# Side-chain substitutions in a minibinder against a sigma-70 factor

The target was the DNA-directed RNA polymerase sigma-70 factor from Cyclobacteriaceae.

Target sequence: MDQLLVKNISKGCLKSYKVIFEKYYTMLYAYSNRLIHDPESAKEIVNDTFLKLWEHRKTLNREVDSIKPYLFQIAHNQCINHLKQASNKLKLEYLDGNVAAGYEITELEYEELQNAINQAIEALPTQRKQIFLMSRNEGLKYSEIAQQLGISPRTVETQIRRSLNYLREKINRFT

Starting binder sequence: MSKRREVFVLLLKADLSDNEKGFYYIFEALEIAESIGDSKLLERVEETFVKVSSRFFRNYFEN

Predicted complex (target, then binder):
Amino acid sequence: MDQLLVKNISKGCLKSYKVIFEKYYTMLYAYSNRLIHDPESAKEIVNDTFLKLWEHRKTLNREVDSIKPYLFQIAHNQCINHLKQASNKLKLEYLDGNVAAGYEITELEYEELQNAINQAIEALPTQRKQIFLMSRNEGLKYSEIAQQLGISPRTVETQIRRSLNYLREKINRFT
Amino acid sequence: MSKRREVFVLLLKADLSDNEKGFYYIFEALEIAESIGDSKLLERVEETFVKVSSRFFRNYFEN
Repeated sequence: MDQLLVKNISKGCLKSYKVIFEKYYTMLYAYSNRLIHDPESAKEIVNDTFLKLWEHRKTLNREVDSIKPYLFQIAHNQCINHLKQASNKLKLEYLDGNVAAGYEITELEYEELQNAINQAIEALPTQRKQIFLMSRNEGLKYSEIAQQLGISPRTVETQIRRSLNYLREKINRFT
Repeated sequence: MSKRREVFVLLLKADLSDNEKGFYYIFEALEIAESIGDSKLLERVEETFVKVSSRFFRNYFEN
């Protein structure tokens, strides 16, 4: 759906830009305000996000299925910068002092979950594990993995999907 | 399940996502972490977001 709109935006089409703005504005605003609890700053962040989309329109990847992740990355980064300002950091430091004791317990729970996932990864069949780690740790595209291993990209995709399904099942048992 | 454990599970699900669903797990984790008011947990949510988004965008902006 977004692919045609992104292509048109990259060529300067204001109508397509307006469609993307209308499609994502409310969602981006809700996300930003949820992070920072500052409605006026959240509006500014969303407006700046769309300005950046327009400013960088010529460098957009026209083959994307959705522009949503790109928009949310811009907005997210600005929200995080907002939260790191001195006044907001002091609020977080005050609250953090009250939660410091719980941090040690949190680390143990996190380590237990990580160990369970690592064990599940080690239990993957040898080639499936190799393919999964090439994608996850080395950041290789499916086509690059396929080329290096001499297999089809569809086989790589199937092995990654099966790996993720298995690992997600293991995580769901913790809920 | 404790709210901190819920956040960690959501962050693991996000890290295991190969599509945009990973961002929704992060959004949910962020909401919970914010309700707790734990700045260290918020930092972990941010770190996961950066990791997940970098992997996701590598396919959208590289060719």

All structures, and all judgements of whether a substitution strengthened, weakened or preserved binding, were computed rather than measured.

## 1. Glu34 to Ser and Lys40 to Glu

All told, the variant with Glu34 to Ser and Lys40 to Glu was predicted to bind about as well as the starting design, which remained the template, the design on which the next step was built. Binder Glu34, in helix 2, had only grazed the target, while Lys40, in helix 3, had rested against target Tyr103. The variant could not be placed reliably, so its contacts offered no explanation.

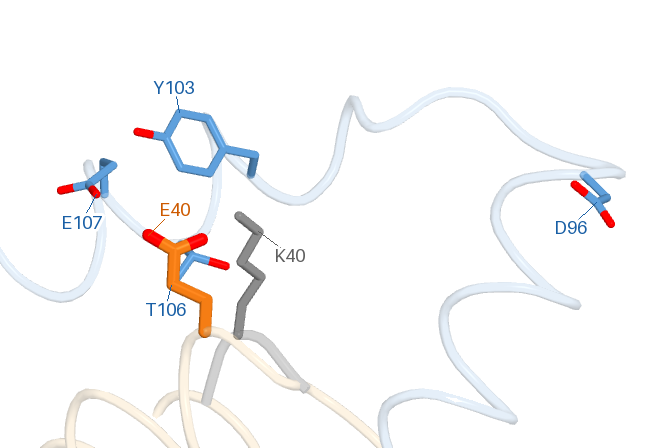
Lys40 to Glu beside target Asp96, Tyr103, Thr106 and Glu107, with the old side chain in gray, the new one in orange and target residues in blue. The close-ups each come from a single predicted structure, whose polar contacts are dashed; the description keeps to bonds found in a majority of the models.

## 2. Glu34 to Ala and Arg58 to Glu

For Glu34 to Ala with Arg58 to Glu, the model indicated essentially unaltered binding, and the template was kept. In a shifted pose, binder Ala34 met target Leu83, while position 58 in helix 3 left target Gly139 and only brushed Lys141. Binder Arg5 gained a salt bridge to target Glu109 and a hydrogen bond to the backbone of Phe174. Gains and losses may have cancelled.

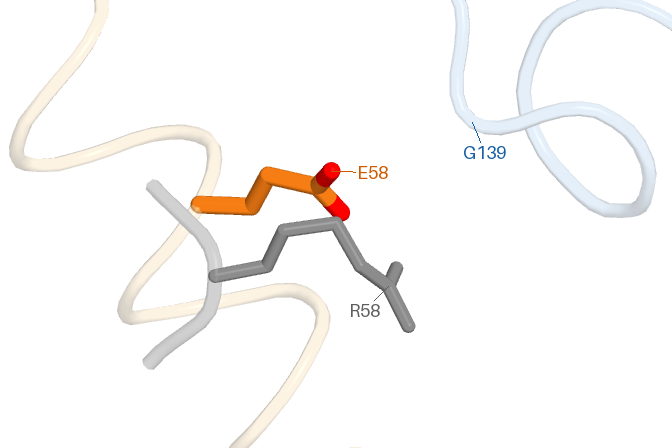
Arg58 to Glu, shown with target Gly139.

## 3. Glu46 to Lys

The finding for Glu46 to Lys was that predicted binding held roughly steady, leaving the template unchanged. This helix 3 position moved from target Ile80 to Leu51, near the like charge of target Lys52, and binder Phe27 lost contact with target Phe72. So cheap a rearrangement suggested that the starting pose was only loosely preferred.

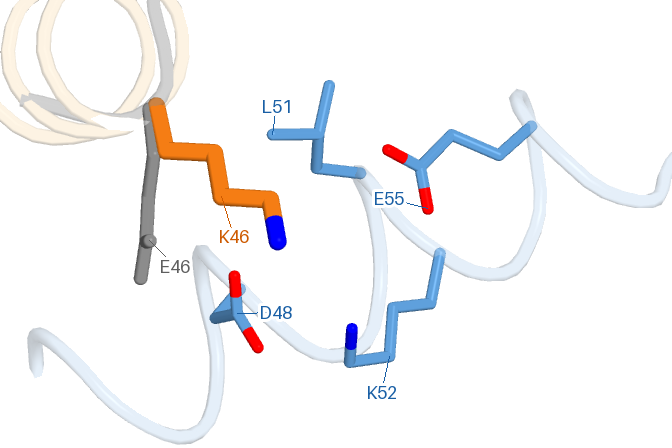
Glu46 to Lys near target Asp48, Leu51, Lys52 and Glu55, with the old binder laid onto the new pose.

## 4. Met1 to Arg, Phe27 to Leu and Tyr60 to Phe

The computed consequence of Met1 to Arg, Phe27 to Leu and Tyr60 to Phe was weakened binding, and the set was dropped. Binder Phe27 had lain against target Tyr31 and Phe72, binder Tyr60 against target Val64, and binder Met1 at the edge of target Phe174. Losing the aromatic ring in helix 2 may have mattered, but no dependable pose emerged and no substitution was isolated.

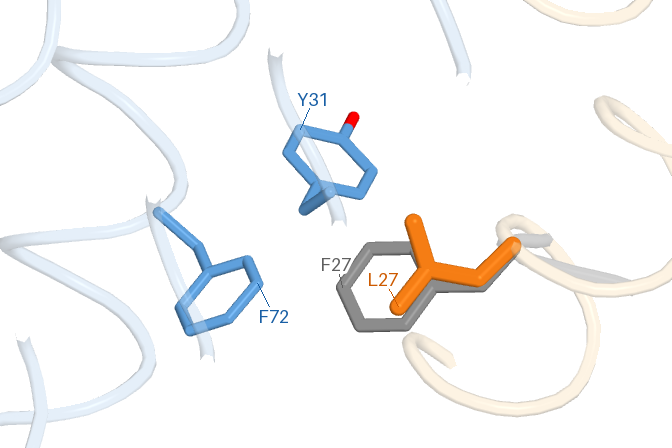
Phe27 to Leu with target Tyr31 and Phe72, the variant laid onto the earlier design's pose.

## 5. Arg44 to Leu

The Arg44 to Leu mutant was expected to bind more avidly than the template, and replaced it. In helix 3, Arg44 had formed a salt bridge with target Glu107 and leaned on Tyr110. Leucine kept only the tyrosine contact, suggesting that a nonpolar neighbour for this ring was worth more than the charge pair. The pose also shifted, linking binder Arg5 to target Glu109 and Phe174, although similar links had brought no net gain in step 2.

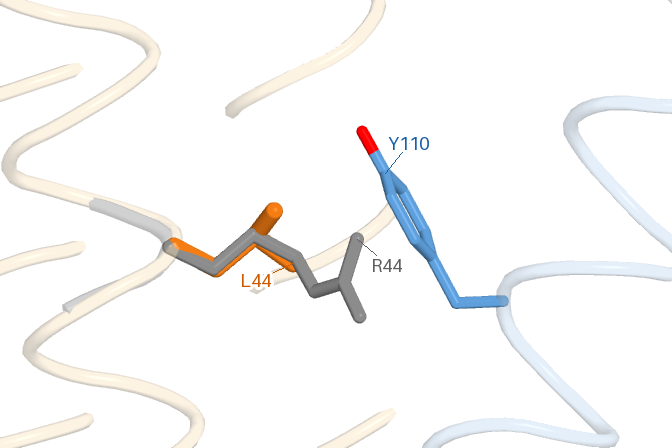
Arg44 to Leu beside target Tyr110, with the old binder laid onto the new pose.

## 6. Phe27 to Tyr, Lys40 to Arg and Phe49 to Gln

Overall, the variant combining Phe27 to Tyr, Lys40 to Arg and Phe49 to Gln was predicted to bind far more strongly, and became the template. The two phenylalanines had covered target Lys68, Pro69, Phe72, Gln73 and His76. In the new pose, binder Tyr27 hydrogen-bonded to the backbone of target Arg34 and touched His37, while binder Gln49 bonded to the backbone of target Leu35 and touched Leu83. Binder Arg40 retained target Tyr103 and added a salt bridge to Glu107, and binder Phe23 settled against target Arg34 and Leu35.

Unlike phenylalanine, tyrosine and glutamine can donate side-chain hydrogen bonds, which plausibly suited exposed backbone near the end of a target helix. The three contributions could not be separated.

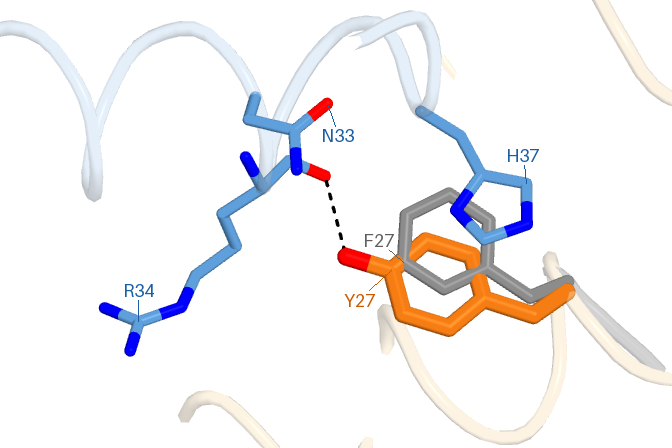
Phe27 to Tyr with target Asn33, Arg34 and His37, the old binder laid onto the new pose.

## 7. Phe8 to Tyr, Phe61 to Val and Glu62 to Asp

Modelling of Phe8 to Tyr, Phe61 to Val and Glu62 to Asp indicated impaired binding, so none was retained. In helix 1, Tyr8 gained a hydrogen bond to target Glu107 but left Thr106 and Leu113. The smaller binder Val61 gave up target Pro69 and Phe72, while Asp62, in the binder's tail, bonded to target Tyr142 and Ser143. These polar gains apparently failed to offset the lost packing and a shift that broke the hydrogen bond of binder Tyr27.

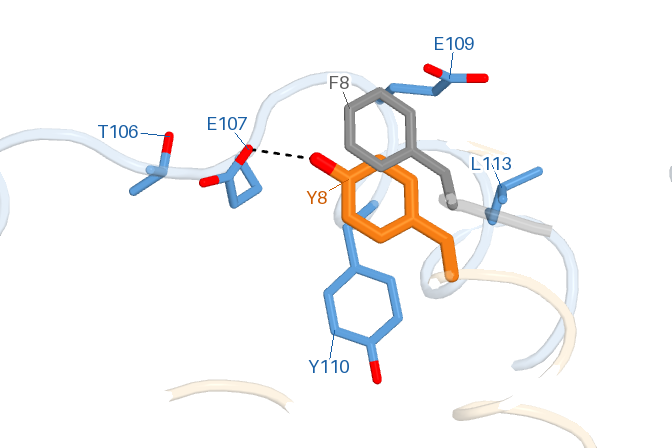
Phe8 to Tyr among target Thr106, Glu107, Glu109, Tyr110 and Leu113.

## 8. Phe23 to His and Leu42 to Ala

With Phe23 to His and Leu42 to Ala, predicted binding deteriorated, and the template stood. His23 in helix 2 still reached target Arg34 and Leu35, but Ala42 in helix 3 scarcely reached target Leu90, on which leucine had rested. Hydrogen bonds from binder Tyr27 and Tyr60 also disappeared. Both substitutions reduced hydrophobic surface, and either could have been responsible.

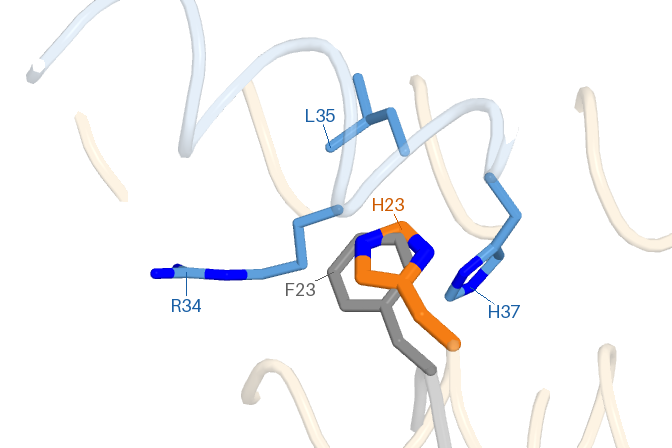
Phe23 to His beside target Arg34, Leu35 and His37.

## 9. Leu12 to Phe and Glu20 to Arg

The predicted consequence of Leu12 to Phe and Glu20 to Arg was weaker binding, and both were discarded. Binder Leu12 had sat among target Tyr110, Leu113, Ile171 and Phe174, and phenylalanine exchanged the last of these for Gln114. Binder position 20 moved from target Arg34 to a hydrogen bond with His37. Extra bulk in helix 1, or positive charge near target Arg34, may have driven the shift that cost binder Tyr27 its hydrogen bond.

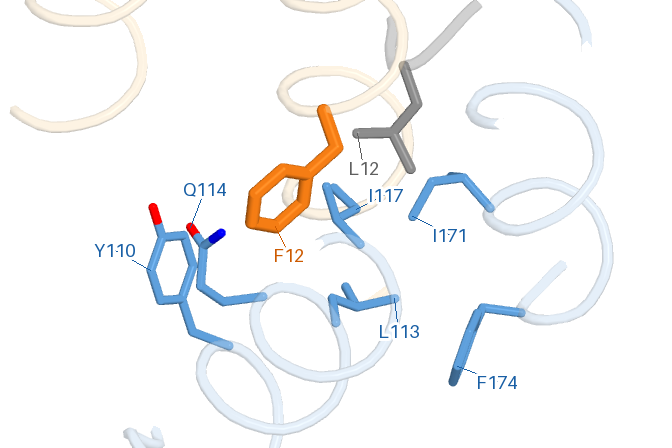
Leu12 to Phe among target Tyr110, Leu113, Gln114, Ile117, Ile171 and Phe174.

## 10. Arg4 to Thr, Glu46 to Val and Val50 to Phe

The mutant carrying Arg4 to Thr, Glu46 to Val and Val50 to Phe was expected to bind far less avidly than the template, and was set aside. Binder position 4 stayed peripheral. Binder Val50 had fitted against target Ile80 and Leu83, whereas phenylalanine merely skimmed His76, and binder position 46 moved from target Ala86 and Ser87 to Leu35. The ring was possibly too large for the valine's site, displacing helix 3.

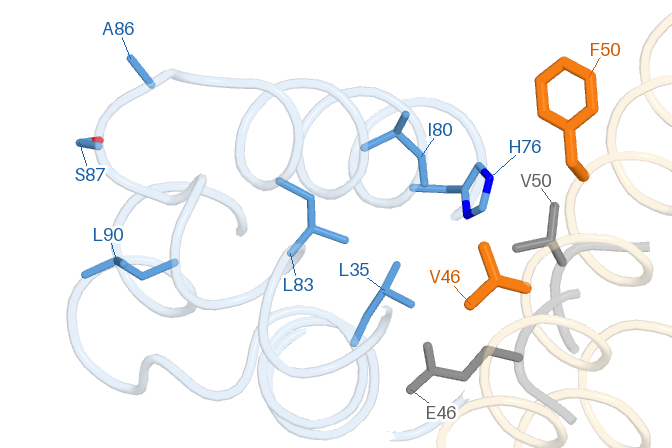
Glu46 to Val and Val50 to Phe with target Leu35, His76, Ile80, Leu83, Ala86, Ser87 and Leu90.

## 11. Arg5 to Leu, Asp38 to Ser and Val50 to Tyr

All told, the variant with Arg5 to Leu, Asp38 to Ser and Val50 to Tyr was predicted to bind far more weakly, and was not kept. Its pose was uncertain. Leucine could not reproduce the polar bonds from binder Arg5 to target Glu109 and Phe174, while the binder's loop residue Asp38 had made little contact. A second large loss with an aromatic residue at position 50 supported a size limit there without proving it.

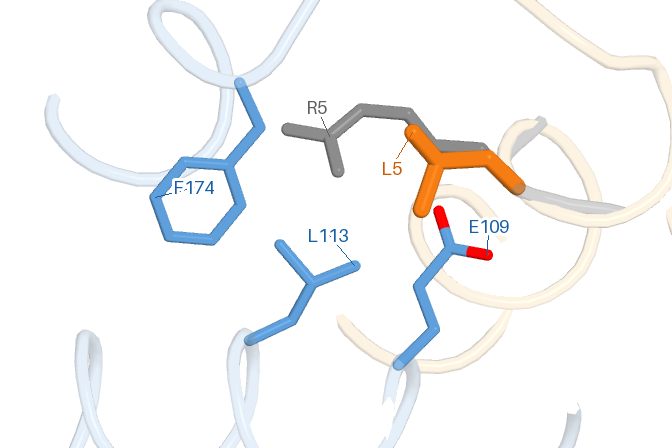
Arg5 to Leu with target Glu109, Leu113 and Phe174, the variant laid onto the earlier design's pose.

## 12. Phe8 to Leu, Arg40 to Glu and Arg55 to Phe

For Phe8 to Leu, Arg40 to Glu and Arg55 to Phe, the model returned severely impaired binding and no reliable pose, so the template stayed. Binder Phe8 had spanned target Thr106, Glu109, Tyr110 and Leu113, and binder Arg40 had paired with target Glu107, which glutamate would be expected to repel. Glu40 had been tolerated in step 1, but before that salt bridge existed. Any relief of repulsion between binder Arg55 and target Arg136 was evidently insufficient.

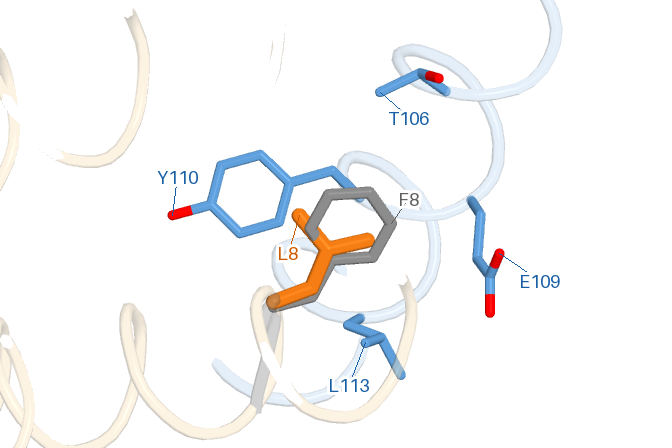
Phe8 to Leu with target Thr106, Glu109, Tyr110 and Leu113, the variant laid onto the earlier design's pose.

## 13. Ser39 to Leu and Glu46 to Ile

The finding for Ser39 to Leu and Glu46 to Ile was that predicted binding improved, and both entered the template. Binder Leu39 reached target Glu93 as well as Tyr94, which serine had already touched. Binder Ile46 gave up a hydrogen bond to the backbone of target Ser87 but lay against that residue and Leu83. Binder Val50 and Phe56 also gained target Lys84 and Leu35, respectively. A more hydrophobic face on helix 3 probably matched this surface better.

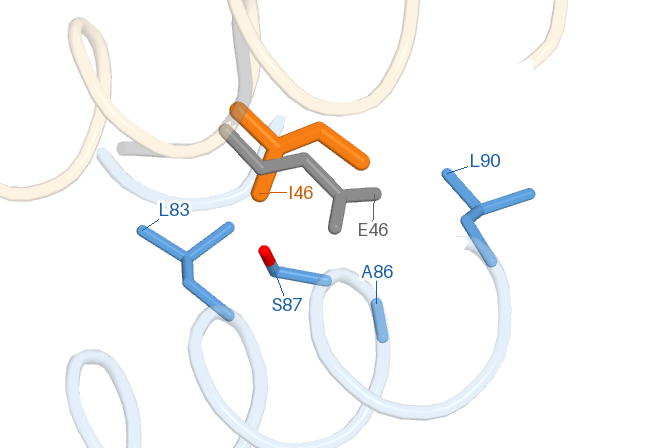
Glu46 to Ile beside target Leu83, Ala86, Ser87 and Leu90.

## 14. Asp18 to Glu, Glu43 to Ile and Arg55 to Phe

Asp18 to Glu, Glu43 to Ile and Arg55 to Phe resulted in greatly weakened binding in the model, and were dropped. Glu18, in a binder loop, hydrogen-bonded to target Tyr142, and binder Phe55 rested on target Arg136. However, binder position 43 moved from target Lys91 to Tyr31, Phe72 and Tyr103, and binder Glu20 and Phe23 lost target Arg34. Removing an acidic neighbour of that lysine may have encouraged the rearrangement, although Phe55 had also featured in the loss at step 12.

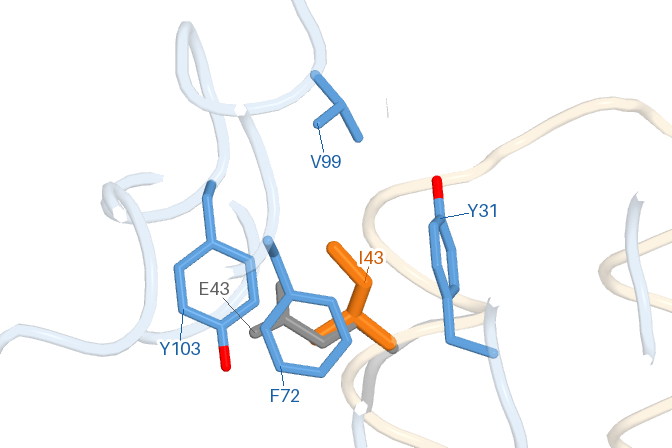
Glu43 to Ile with target Tyr31, Phe72, Val99 and Tyr103, the old binder laid onto the new pose.

## 15. Leu11 to Arg, Thr48 to Ala and Phe57 to Leu

The mutant with Leu11 to Arg, Thr48 to Ala and Phe57 to Leu was expected to bind less avidly than the template, which was retained. Binder Arg11 added a hydrogen bond to target Tyr110, but neighbouring Leu12 lost target Tyr110 and Leu113. Binder Leu57 kept target Gln73 and His76 while losing Phe72, and position 48 made little contact in either form. The lost nonpolar packing seemed to outweigh the polar gains.

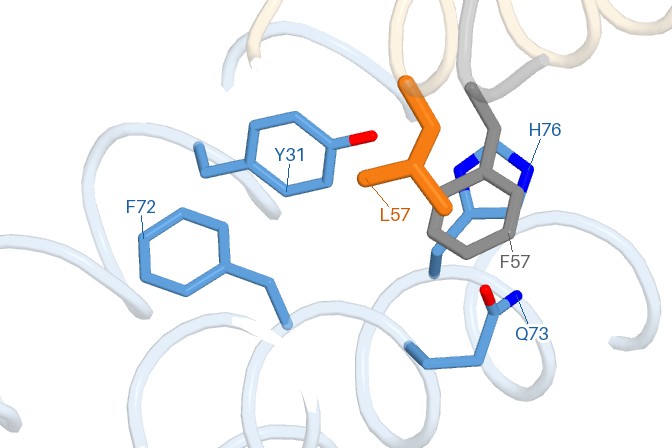
Phe57 to Leu among target Tyr31, Phe72, Gln73 and His76.

## 16. Leu44 to Gln, Ile46 to Leu and Tyr60 to Gln

Taken together, Leu44 to Gln, Ile46 to Leu and Tyr60 to Gln gave a variant predicted to bind far more weakly, and it was discarded. Binder Leu46 still lay near target Ser87, but Gln44 and Gln60 relinquished target Tyr110 and Phe72, respectively. Binder Arg5 and Leu12 also lost contacts. The glutamines were probably poor replacements for leucine and tyrosine against these aromatic rings.

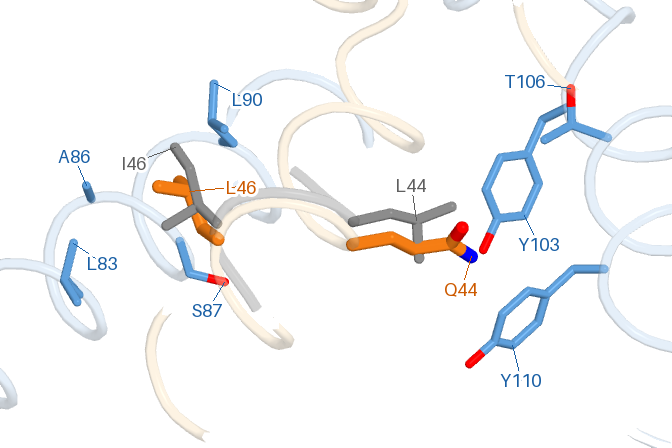
Ile46 to Leu and Leu44 to Gln with target Leu83, Ala86, Ser87, Leu90, Tyr103, Thr106 and Tyr110.

## 17. Val9 to Ile, Asp15 to Gln and Ser54 to Asn

Modelling of Val9 to Ile, Asp15 to Gln and Ser54 to Asn indicated improved binding, and all three were adopted. Binder position 9 moved from target Thr175 to Phe174. Binder Gln15 kept a backbone hydrogen bond to target Arg136 and added a bond to Tyr110. Where serine had hardly reached the target, binder Asn54 bonded to target His76 and touched Ile80. Binder Glu43 also gained a bond to target Tyr94, although binder Arg5 lost its salt bridge. Each new side chain was slightly larger, and together they may have closed small gaps without disturbing the pose.

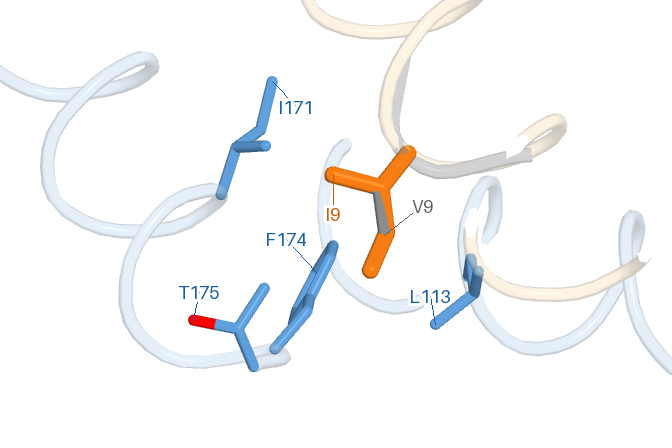
Val9 to Ile beside target Leu113, Ile171, Phe174 and Thr175.

## The resulting design and the target's preferences

The best design was that of step 17, which also carried the substitutions of steps 5, 6 and 13. It was predicted to bind far more strongly than the starting binder.

Final binder sequence: MSKRREVFILLLKAQLSDNEKGFYYIYEALEIAESIGDLRLLELVIETQVKVSNRFFRNYFEN

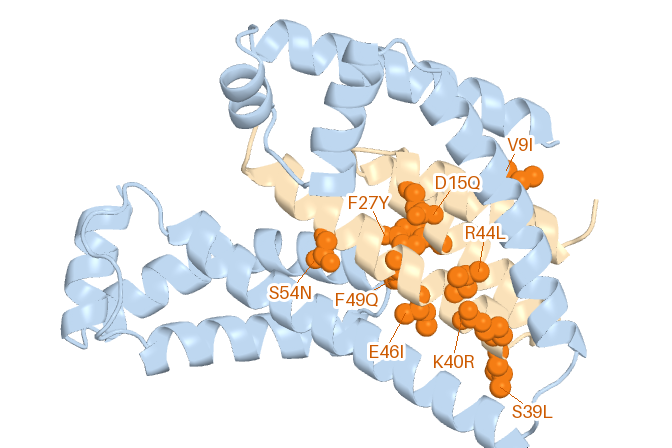
The whole final complex, with the target in pale blue, the binder in pale orange and side chains that differ from the start as orange spheres.

The predictions favored a hydrophobic face on binder helix 1, where Phe8, Ile9, Leu11, Leu12 and Leu16 covered target Tyr110, Leu113, Ile171 and Phe174. Binder Leu44 joined this patch and was the only gain isolated by a single substitution, so the other preferences remained inferences from combined changes. Along helix 3, the predictions favored aliphatic residues at 39, 42, 46 and 50 against the target stretch from Ile80 to Tyr94, and aromatic residues at 57, 60 and 61 around target Phe72.

Polar residues were favored where they had a definite partner: binder Tyr27 and Gln49 with the backbone of target Arg34 and Leu35, binder Arg40 and Glu43 with target Glu107 and Lys91, and binder Gln15 and Asn54 with target Tyr110 and His76. The predictions argued against combinations that put aromatic bulk at binder positions 12, 50 or 55, shortened the side chains at 8, 42, 57 or 61, or placed glutamine at 44 and 60. New hydrogen bonds tended to accompany better predicted binding when the hydrophobic patches and the backbone bond from binder Tyr27 were also in place.